# Mutating a minibinder against a Bacillus RNase A-like domain-containing protein

Target, an RNase A-like domain-containing protein from Bacillus (possibly one domain of it): VPGGGLGAHEARGGHLLERHVGKTDEELLQRLESDTRITGASTFTDRATAENIANNVLNNPRNQELIQNWLNNSRNNRPLALPYSGNEIIGRGIQRGSTTIEEMTNAKIILKKDANGKFILTGYPN

Starting minibinder, 74 residues: MIDFSGLSDAEVRRFRRLAREVRRQAGSRSRKARRDAVDRLAFFLIEKSSDVLEQVFGPRRADRYADYYADNQR

Structure prediction before any mutation:
């Protein structure tokens, strides 16, 4: 993963590994109950899966163009959301209002920028 | 009139459900219920489209929600 791996992004303030890797069904449900503002809770199957998805998203040439444009726009300090679409199960999750944990093939990687450049703020299957 | 360029039909449907919930909760006596509905809409839009976020909330509120999201993100 560009930027020194997911652990390096986490050390800068990201929460992908903490919140979205290897979570149990009970942990997902507990998160929905405790944080009434989120519309879902989901997890990548394991760290290797999360790293593969983040690597794919950050090395995608179209995403690299979007990232560069976002970095060059000094007036835009909002997070940048980058989608991933695939055909294989990469995780699972639950939407608020549902009783069913669902298998997921898509994901989102969300970047934040600061004075030192960009880092992965969070990411999750969806 | 909101410009939904770049959102899928499913994403627009999800936006409309979240927006309906904001309107439904607007009459609630519970400040938390009203706030939670707006936060859910704002967090969804931050993750999908900065442009739609700005159209819904205006530029200053959009920036405030982006900062709030960064501290409280999914």
């Amino acid at each position: 993963v560009p930027g020194g791996g997911l652990g390096a992004h986490e050390a800068r303030g990201g929460h992908l590994l903490e919140r979205h890797v290897g979570k149990t069904d009970e942990e997902l449900l507990q998160r929905l109950e405790s944080d009434t503002r989120i519309t879902g809770a989901s997890t990548f199957t394991d760290r290797a899966t999360a790293e593969n998805i983040a690597n794919n998203v950050l090395n995608n040439p179209r995403n690299q163009e979007l990232i560069q444009n976002w970095l060059n726009n000094s007036r835009n300090n909002r997070p940048l959301a980058l989608p991933y679409s695939g055909n294989e199960i990469i995780g699972r999750g639950i939407q608020r209002g549902s009783t069913t944990i669902e298998e997921m093939t898509n994901a989102k990687i969300i970047l934040k920028k600061d004075a030192n450049g960009k880092f992965i703020l969070t990411g999750y299957p969806n | 009139m909101i410009d939904f360029s770049g959102l899928s039909d499913a994403e627009v449907r999800r936006f409309r459900r979240l927006a309906r919930e904001v309107r439904r909760q607007a009459g609630s006596r519970s400040r938390k219920a009203r706030r939670d509905a707006v936060d859910r809409l704002a967090f969804f839009l931050i993750e999908k489209s900065s442009d739609v976020l700005e159209q819904v909330f205006g530029p200053r509120r959009a920036d405030r929600y982006a900062d709030y999201y960064a501290d409280n993100q999914r």

The site combined basic target residues (R19, R37, R78, R96, K108, K112) with nonpolar surface at I38, P79, I110, L121 and Y124. The binder faced it with helices 2 to 4 and its C-terminal loop. All structures and outcomes here were computed, not measured at the bench.

The starting sequence was the first working design. In the trials, residues belong to the binder unless marked as the target's.

## Trial 1: A66→F + Q73→K

A66 in helix 4 touched target R78, while Q73 in the terminal loop contacted target H15, R19 and L121. The pair was predicted to make a far looser binder. No reliable pose emerged, leaving the cause unclear.

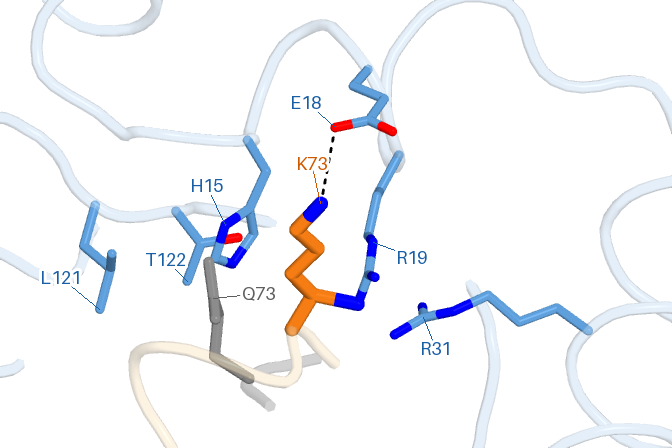
Q73→K (old side chain gray, new orange) with target H15, E18, R19, R31, L121 and T122 in blue. These views use one predicted model apiece and draw its polar contacts as dashes; the discussion ignores those that don't recur across predictions.

## Trial 2: K48→N

K48 in helix 2 lay against the like-charged target K108. With asparagine there, predicted affinity was greatly raised, and this became the working design. N48 hydrogen-bonded to target K108, probably replacing repulsion with a favorable polar contact.

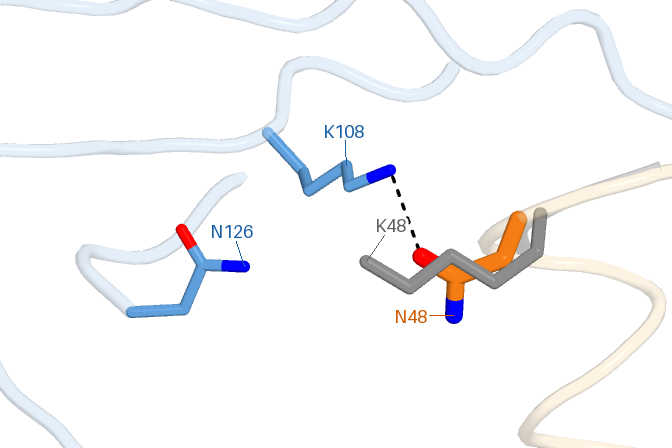
K48→N with target K108 and N126.

## Trial 3: D39→F + E54→S

D39 in helix 2 touched target R37, and E54 in helix 3 formed a salt bridge with target R78. For this variant, computed affinity rose, and both mutations were kept. F39 rested against target R37, and S54 hydrogen-bonded to target R78, which also gained contacts with L53 and the S50 backbone. Aromatic rings pair well with arginine, but neither mutation was tested alone.

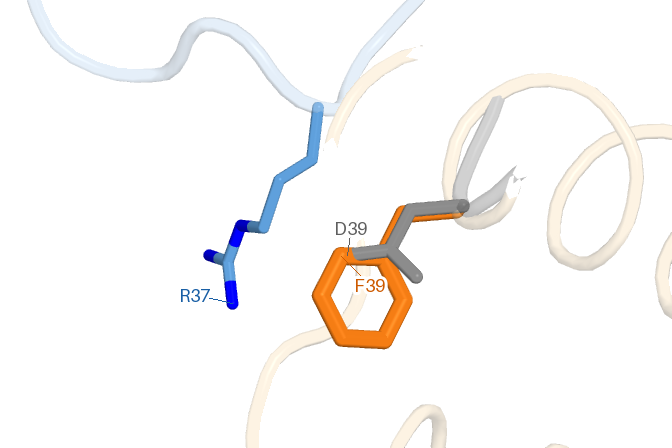
D39→F with target R37.

## Trial 4: Q73→E

Q73 touched target H15 and L121 and bonded through its backbone to target R19. Modelled binding strength with glutamate seemed level with the working design, which stayed unchanged. E73 added a hydrogen bond to target H15 and a salt bridge to target R19, perhaps offset by the cost of desolvating a charge.

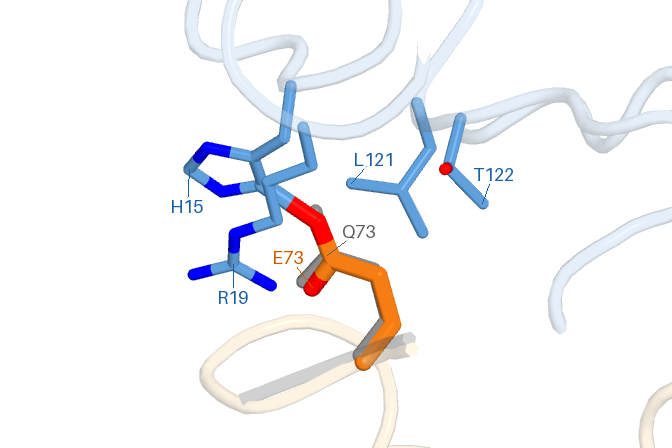
Q73→E with target H15, R19, L121 and T122.

## Trial 5: R40→K

R40 in helix 2 hydrogen-bonded to the target T36 backbone and lay against target R37, T39 and R96. Lysine yielded a binder predicted to grip far less firmly. K40 kept the same charge and contacts, and only D36's packing against target T36 disappeared, which hardly explained the drop.

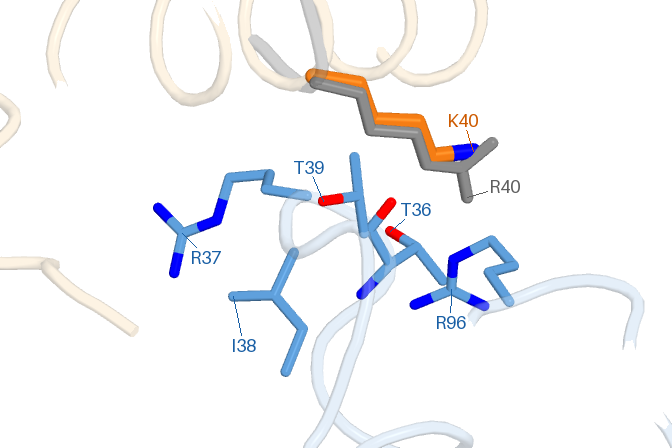
R40→K with target T36, R37, T39 and R96.

## Trial 6: I46→Y

I46 in helix 2 rested on target P79. Tyrosine was expected to make a much looser binder. Y46 added a hydrogen bond to that proline's backbone, but L53, Y69 and A70 lost packing against target R78, L121 and K112, respectively. The larger ring may have displaced its neighbors.

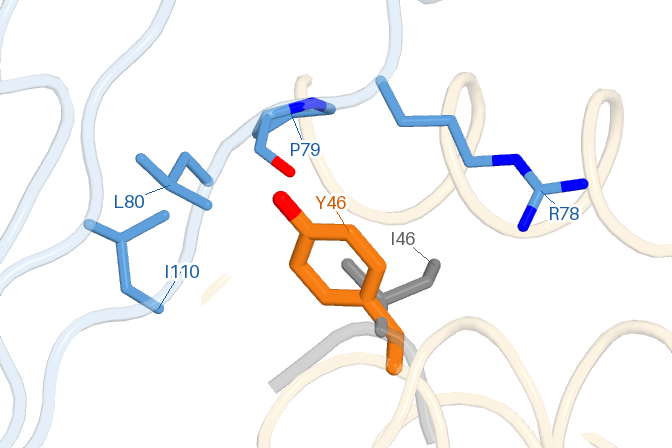
I46→Y with target R78, P79, L80 and I110.

## Trial 7: Y69→I

Y69 in helix 4 spanned target P79 and L121. With isoleucine, predicted affinity was sharply lowered. I69 held no consistent target contact, suggesting that the shorter, branched side chain could not reach this nonpolar patch.

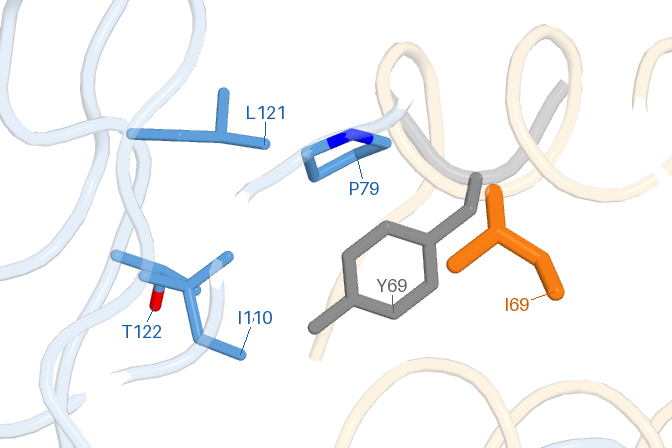
Y69→I with target P79, I110, L121 and T122.

## Trial 8: Q73→P

Q73 still contacted target H15, R19 and L121. For the proline variant, modelled affinity rose, and the mutation was carried forward. P73 kept those contacts and reached target T122, while R74 settled against target H20. Proline's restricted backbone may have held the loop in a suitable shape.

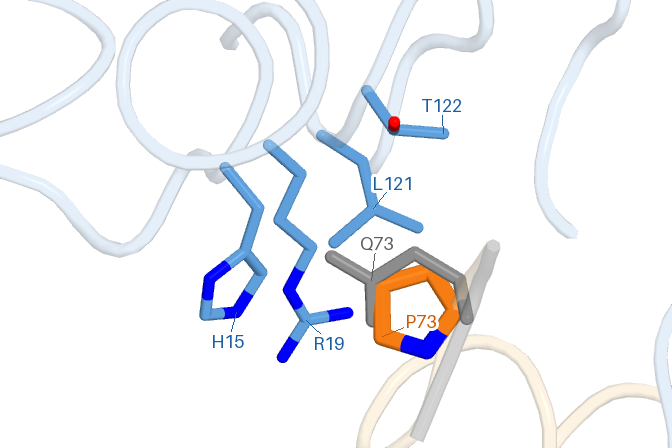
Q73→P with target H15, R19, L121 and T122.

## Trial 9: E47→Q + P59→D

E47 in helix 2 hydrogen-bonded to target Y124 and, through its backbone, target K108. P59 in helix 4 grazed target R78. Predicted binding strength seemed lower than for the working design. Q47 kept both bonds and D59 formed a salt bridge with target R78, but A70 and N72 lost backbone bonds to the target. This trial could not apportion the loss.

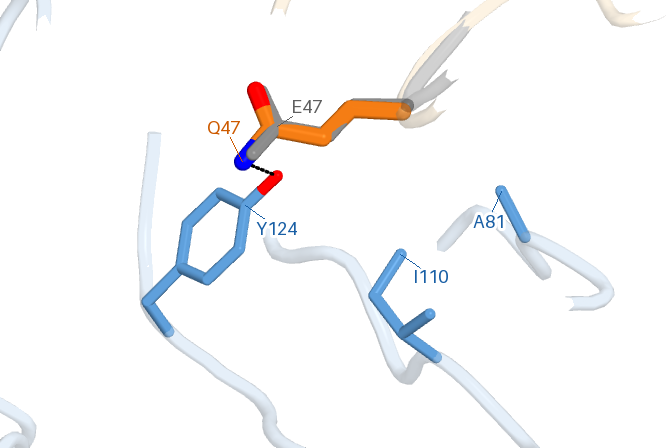
E47→Q with target A81, I110 and Y124.

## Trial 10: R40→N + A70→V

R40 contacted target T36, R37, T39 and R96, and A70 in helix 4 met target K112. The pair yielded a binder expected to grip about as firmly, and was not adopted. N40 gave up packing but bonded to the backbone of target T36 and R37, while V70 touched target P79 and K112. Gains and losses may have cancelled.

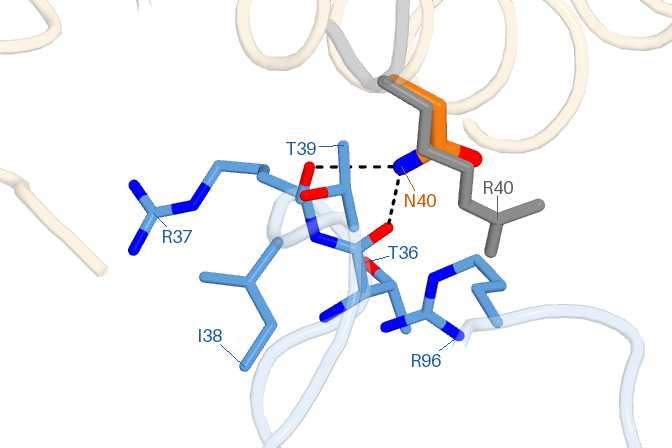
R40→N with target T36, R37, T39 and R96.

## Trial 11: L18→Y

L18 in helix 1 leaned on target T39. Tyrosine was predicted to make the binder neither tighter nor looser, and was not kept. Y18 only brushed target T39 and R96, though new contacts between E47 and target T39 may have compensated.

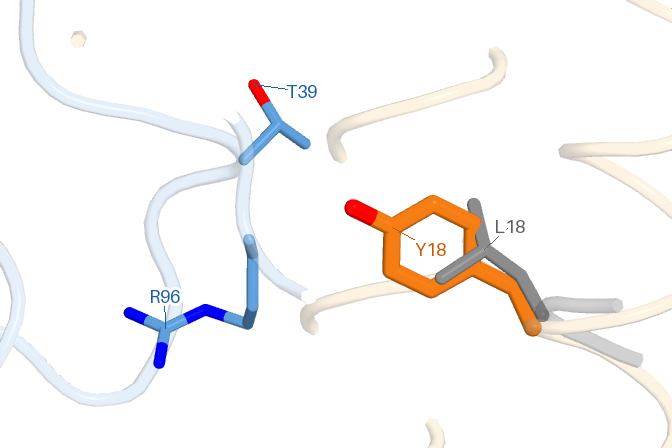
L18→Y with target T39 and R96.

## Trial 12: F39→L + N48→K

F39 lay against target R37, and N48 hydrogen-bonded to target K108. With both replaced, computed affinity was lowered. L39 kept its contact, but K48 lost the bond. Restoring a like charge beside target K108 plausibly hurt, consistent with trial 2, although leucine's share was unknown.

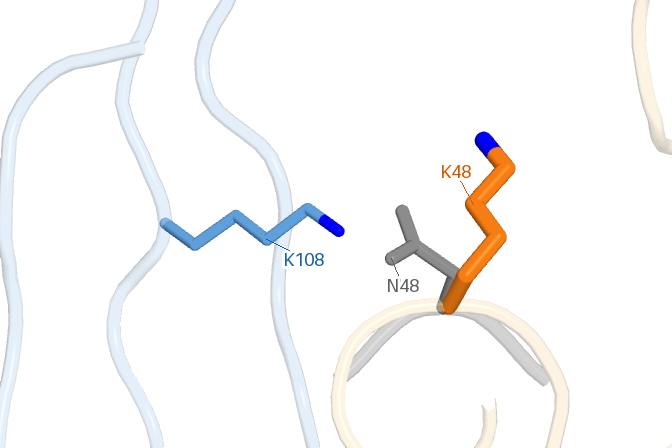
N48→K with target K108.

## Trial 13: A66→V

A66 sat against target R78. For the valine variant, predicted affinity fell steeply. V66 also reached target P79, but S50 lost a hydrogen bond to target R78, and A70 and D71 lost polar links to target K112. Extra bulk probably disturbed how helix 4 was seated.

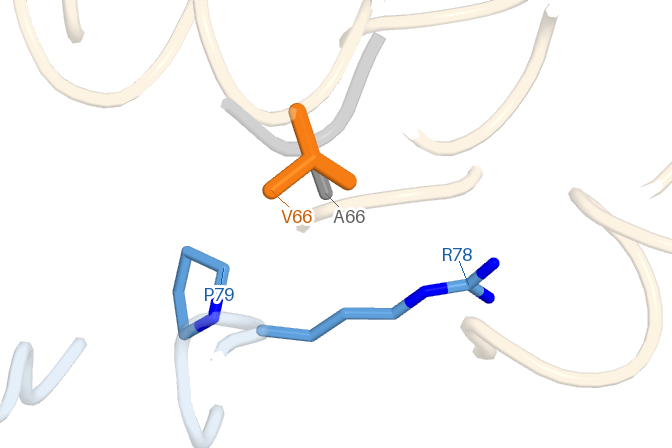
A66→V with target R78 and P79.

## Trial 14: E47→Q

E47, bonded to target Y124 and K108, was now changed alone. Modelled binding strength seemed far lower than for the working design. Q47 retained those contacts, so losing a negative charge beside a basic surface was a plausible cause. The milder drop in trial 9 suggested that P59→D had partly compensated.

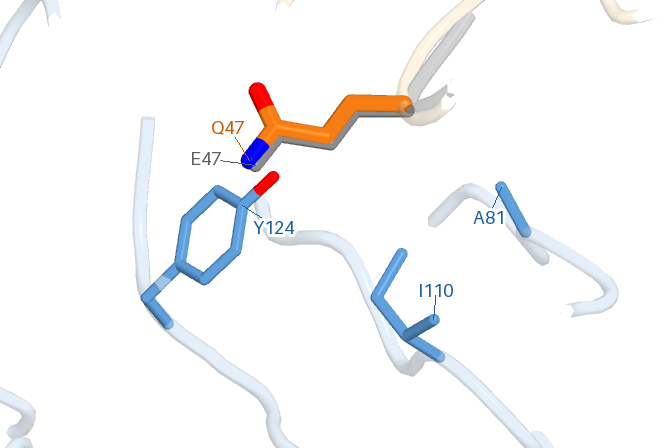
E47→Q with target A81, I110 and Y124.

## Trial 15: F39→Y + A62→L

F39 touched target R37, and A62 in helix 4 skimmed target R78. The pair yielded a binder predicted to grip less firmly. Y39 kept its contact, while L62 pressed on target R78, which lost its bonds to S50 and D63. Crowding of that arginine was possible, but neither mutation was isolated.

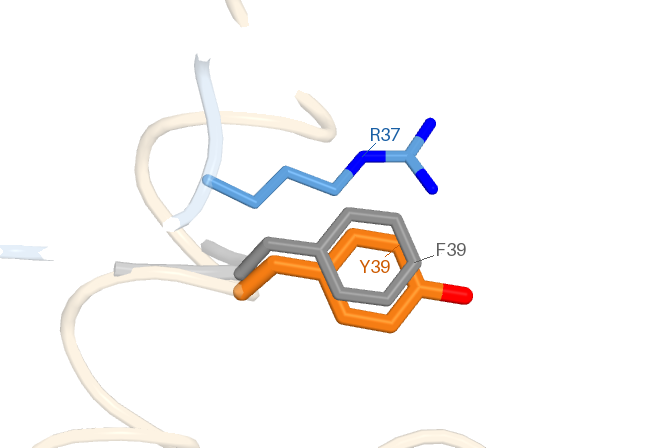
F39→Y with target R37.

## Trial 16: F43→I

F43 in helix 2 contacted target R37 and I38. Isoleucine was expected to leave the binder about as tight, and was not adopted. I43 retained only target R37, suggesting that the ring's extra reach mattered little.

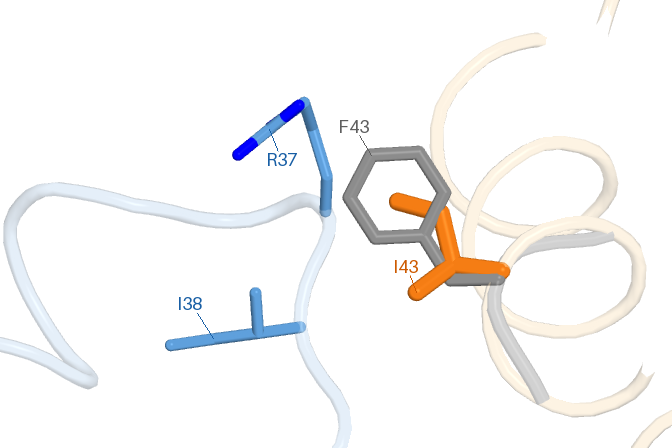
F43→I with target R37 and I38.

## Trial 17: E11→D

E11 in helix 1 scarcely reached target K108. With aspartate, predicted affinity was neither raised nor lowered, so E11 stayed. D11 had no persistent target contact, as might be expected at a peripheral position.

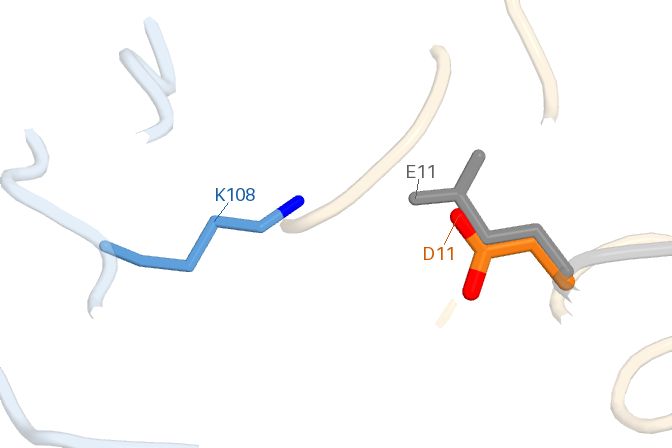
E11→D with target K108.

## Trial 18: L53→F + A66→L

L53 in helix 3 grazed target R78, and A66 lay against it. For this variant, computed affinity fell sharply. Both replacements made similar contacts, but D63 lost its salt bridge to target R78. Bulk at position 66 was the likelier cause, given trial 13, though F53 could have contributed.

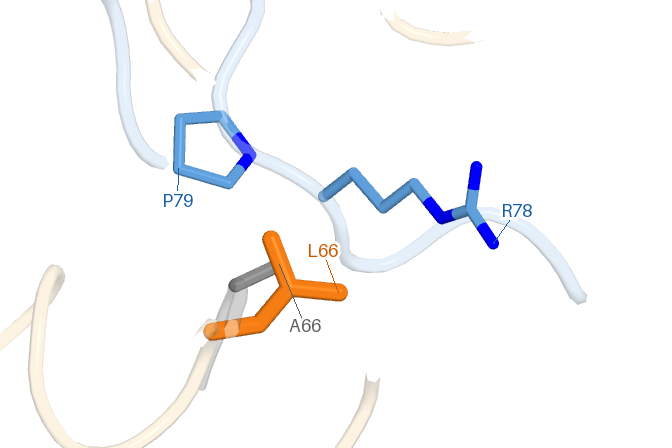
A66→L with target R78 and P79.

## Trial 19: D36→R + N72→L

D36 in helix 2 hydrogen-bonded to target T36, and the loop backbone at N72 bonded to target R37. Predicted binding strength seemed far lower than for the working design. Both bonds gave way to simple packing, and K32 and Y68 lost their hydrogen bonds to the same target residues. Lost polar contacts and added positive charge may both have mattered.

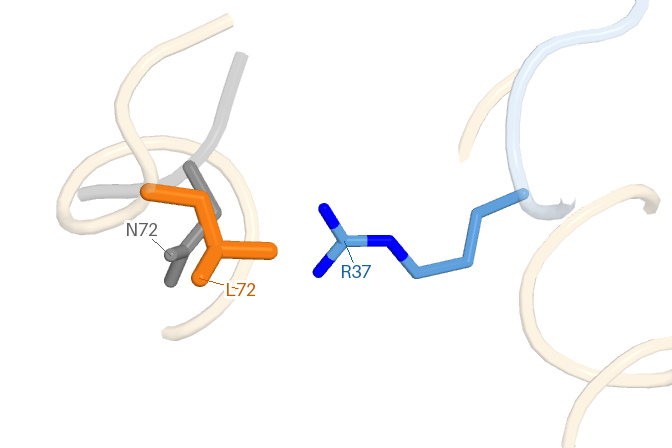
N72→L with target R37.

## Final design: D39→F + K48→N + E54→S + Q73→P

The working design from trial 8 was the best overall, with a confidently modelled interface and far stronger predicted binding than the start.

Final sequence: MIDFSGLSDAEVRRFRRLAREVRRQAGSRSRKARRDAVFRLAFFLIENSSDVLSQVFGPRRADRYADYYADNPR

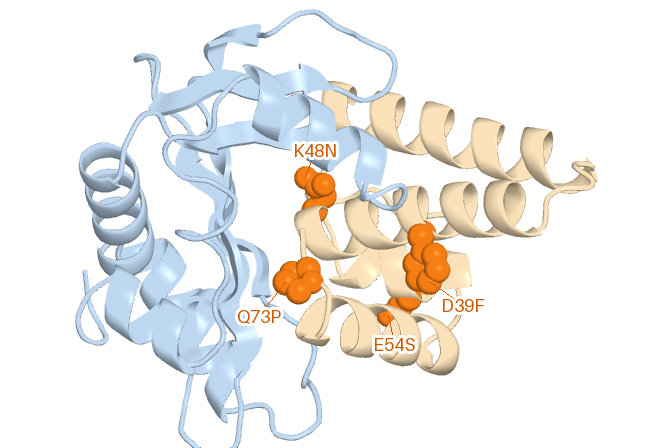
The final complex, with the target pale blue, the binder pale orange and side chains that differ from the start as orange spheres.

## What this target wants from a binder

Near target K108 and Y124, the predictions favored an acid at binder position 47 and neutral, polar asparagine over lysine at 48. Along target T36 to T39, they favored arginine over lysine at binder position 40, although asparagine was tolerated alongside A70→V. Binder D36 and N72 supplied hydrogen bonds there, and position 43 accepted either hydrophobic residue tried. Binder F39 and S54 were favored as a pair.

Around target R78, the preferred arrangement had polar binder residues S50, S54 and D63 beside a small A66. At target P79 and L121, the models preferred binder I46 over tyrosine and binder Y69 over isoleucine, with proline at loop position 73.

The predictions argued against enlarging binder position 66, neutralizing binder E47 or placing lysine beside target K108. An added hydrogen bond or salt bridge did not ensure better predicted binding, especially when neighboring contacts were lost.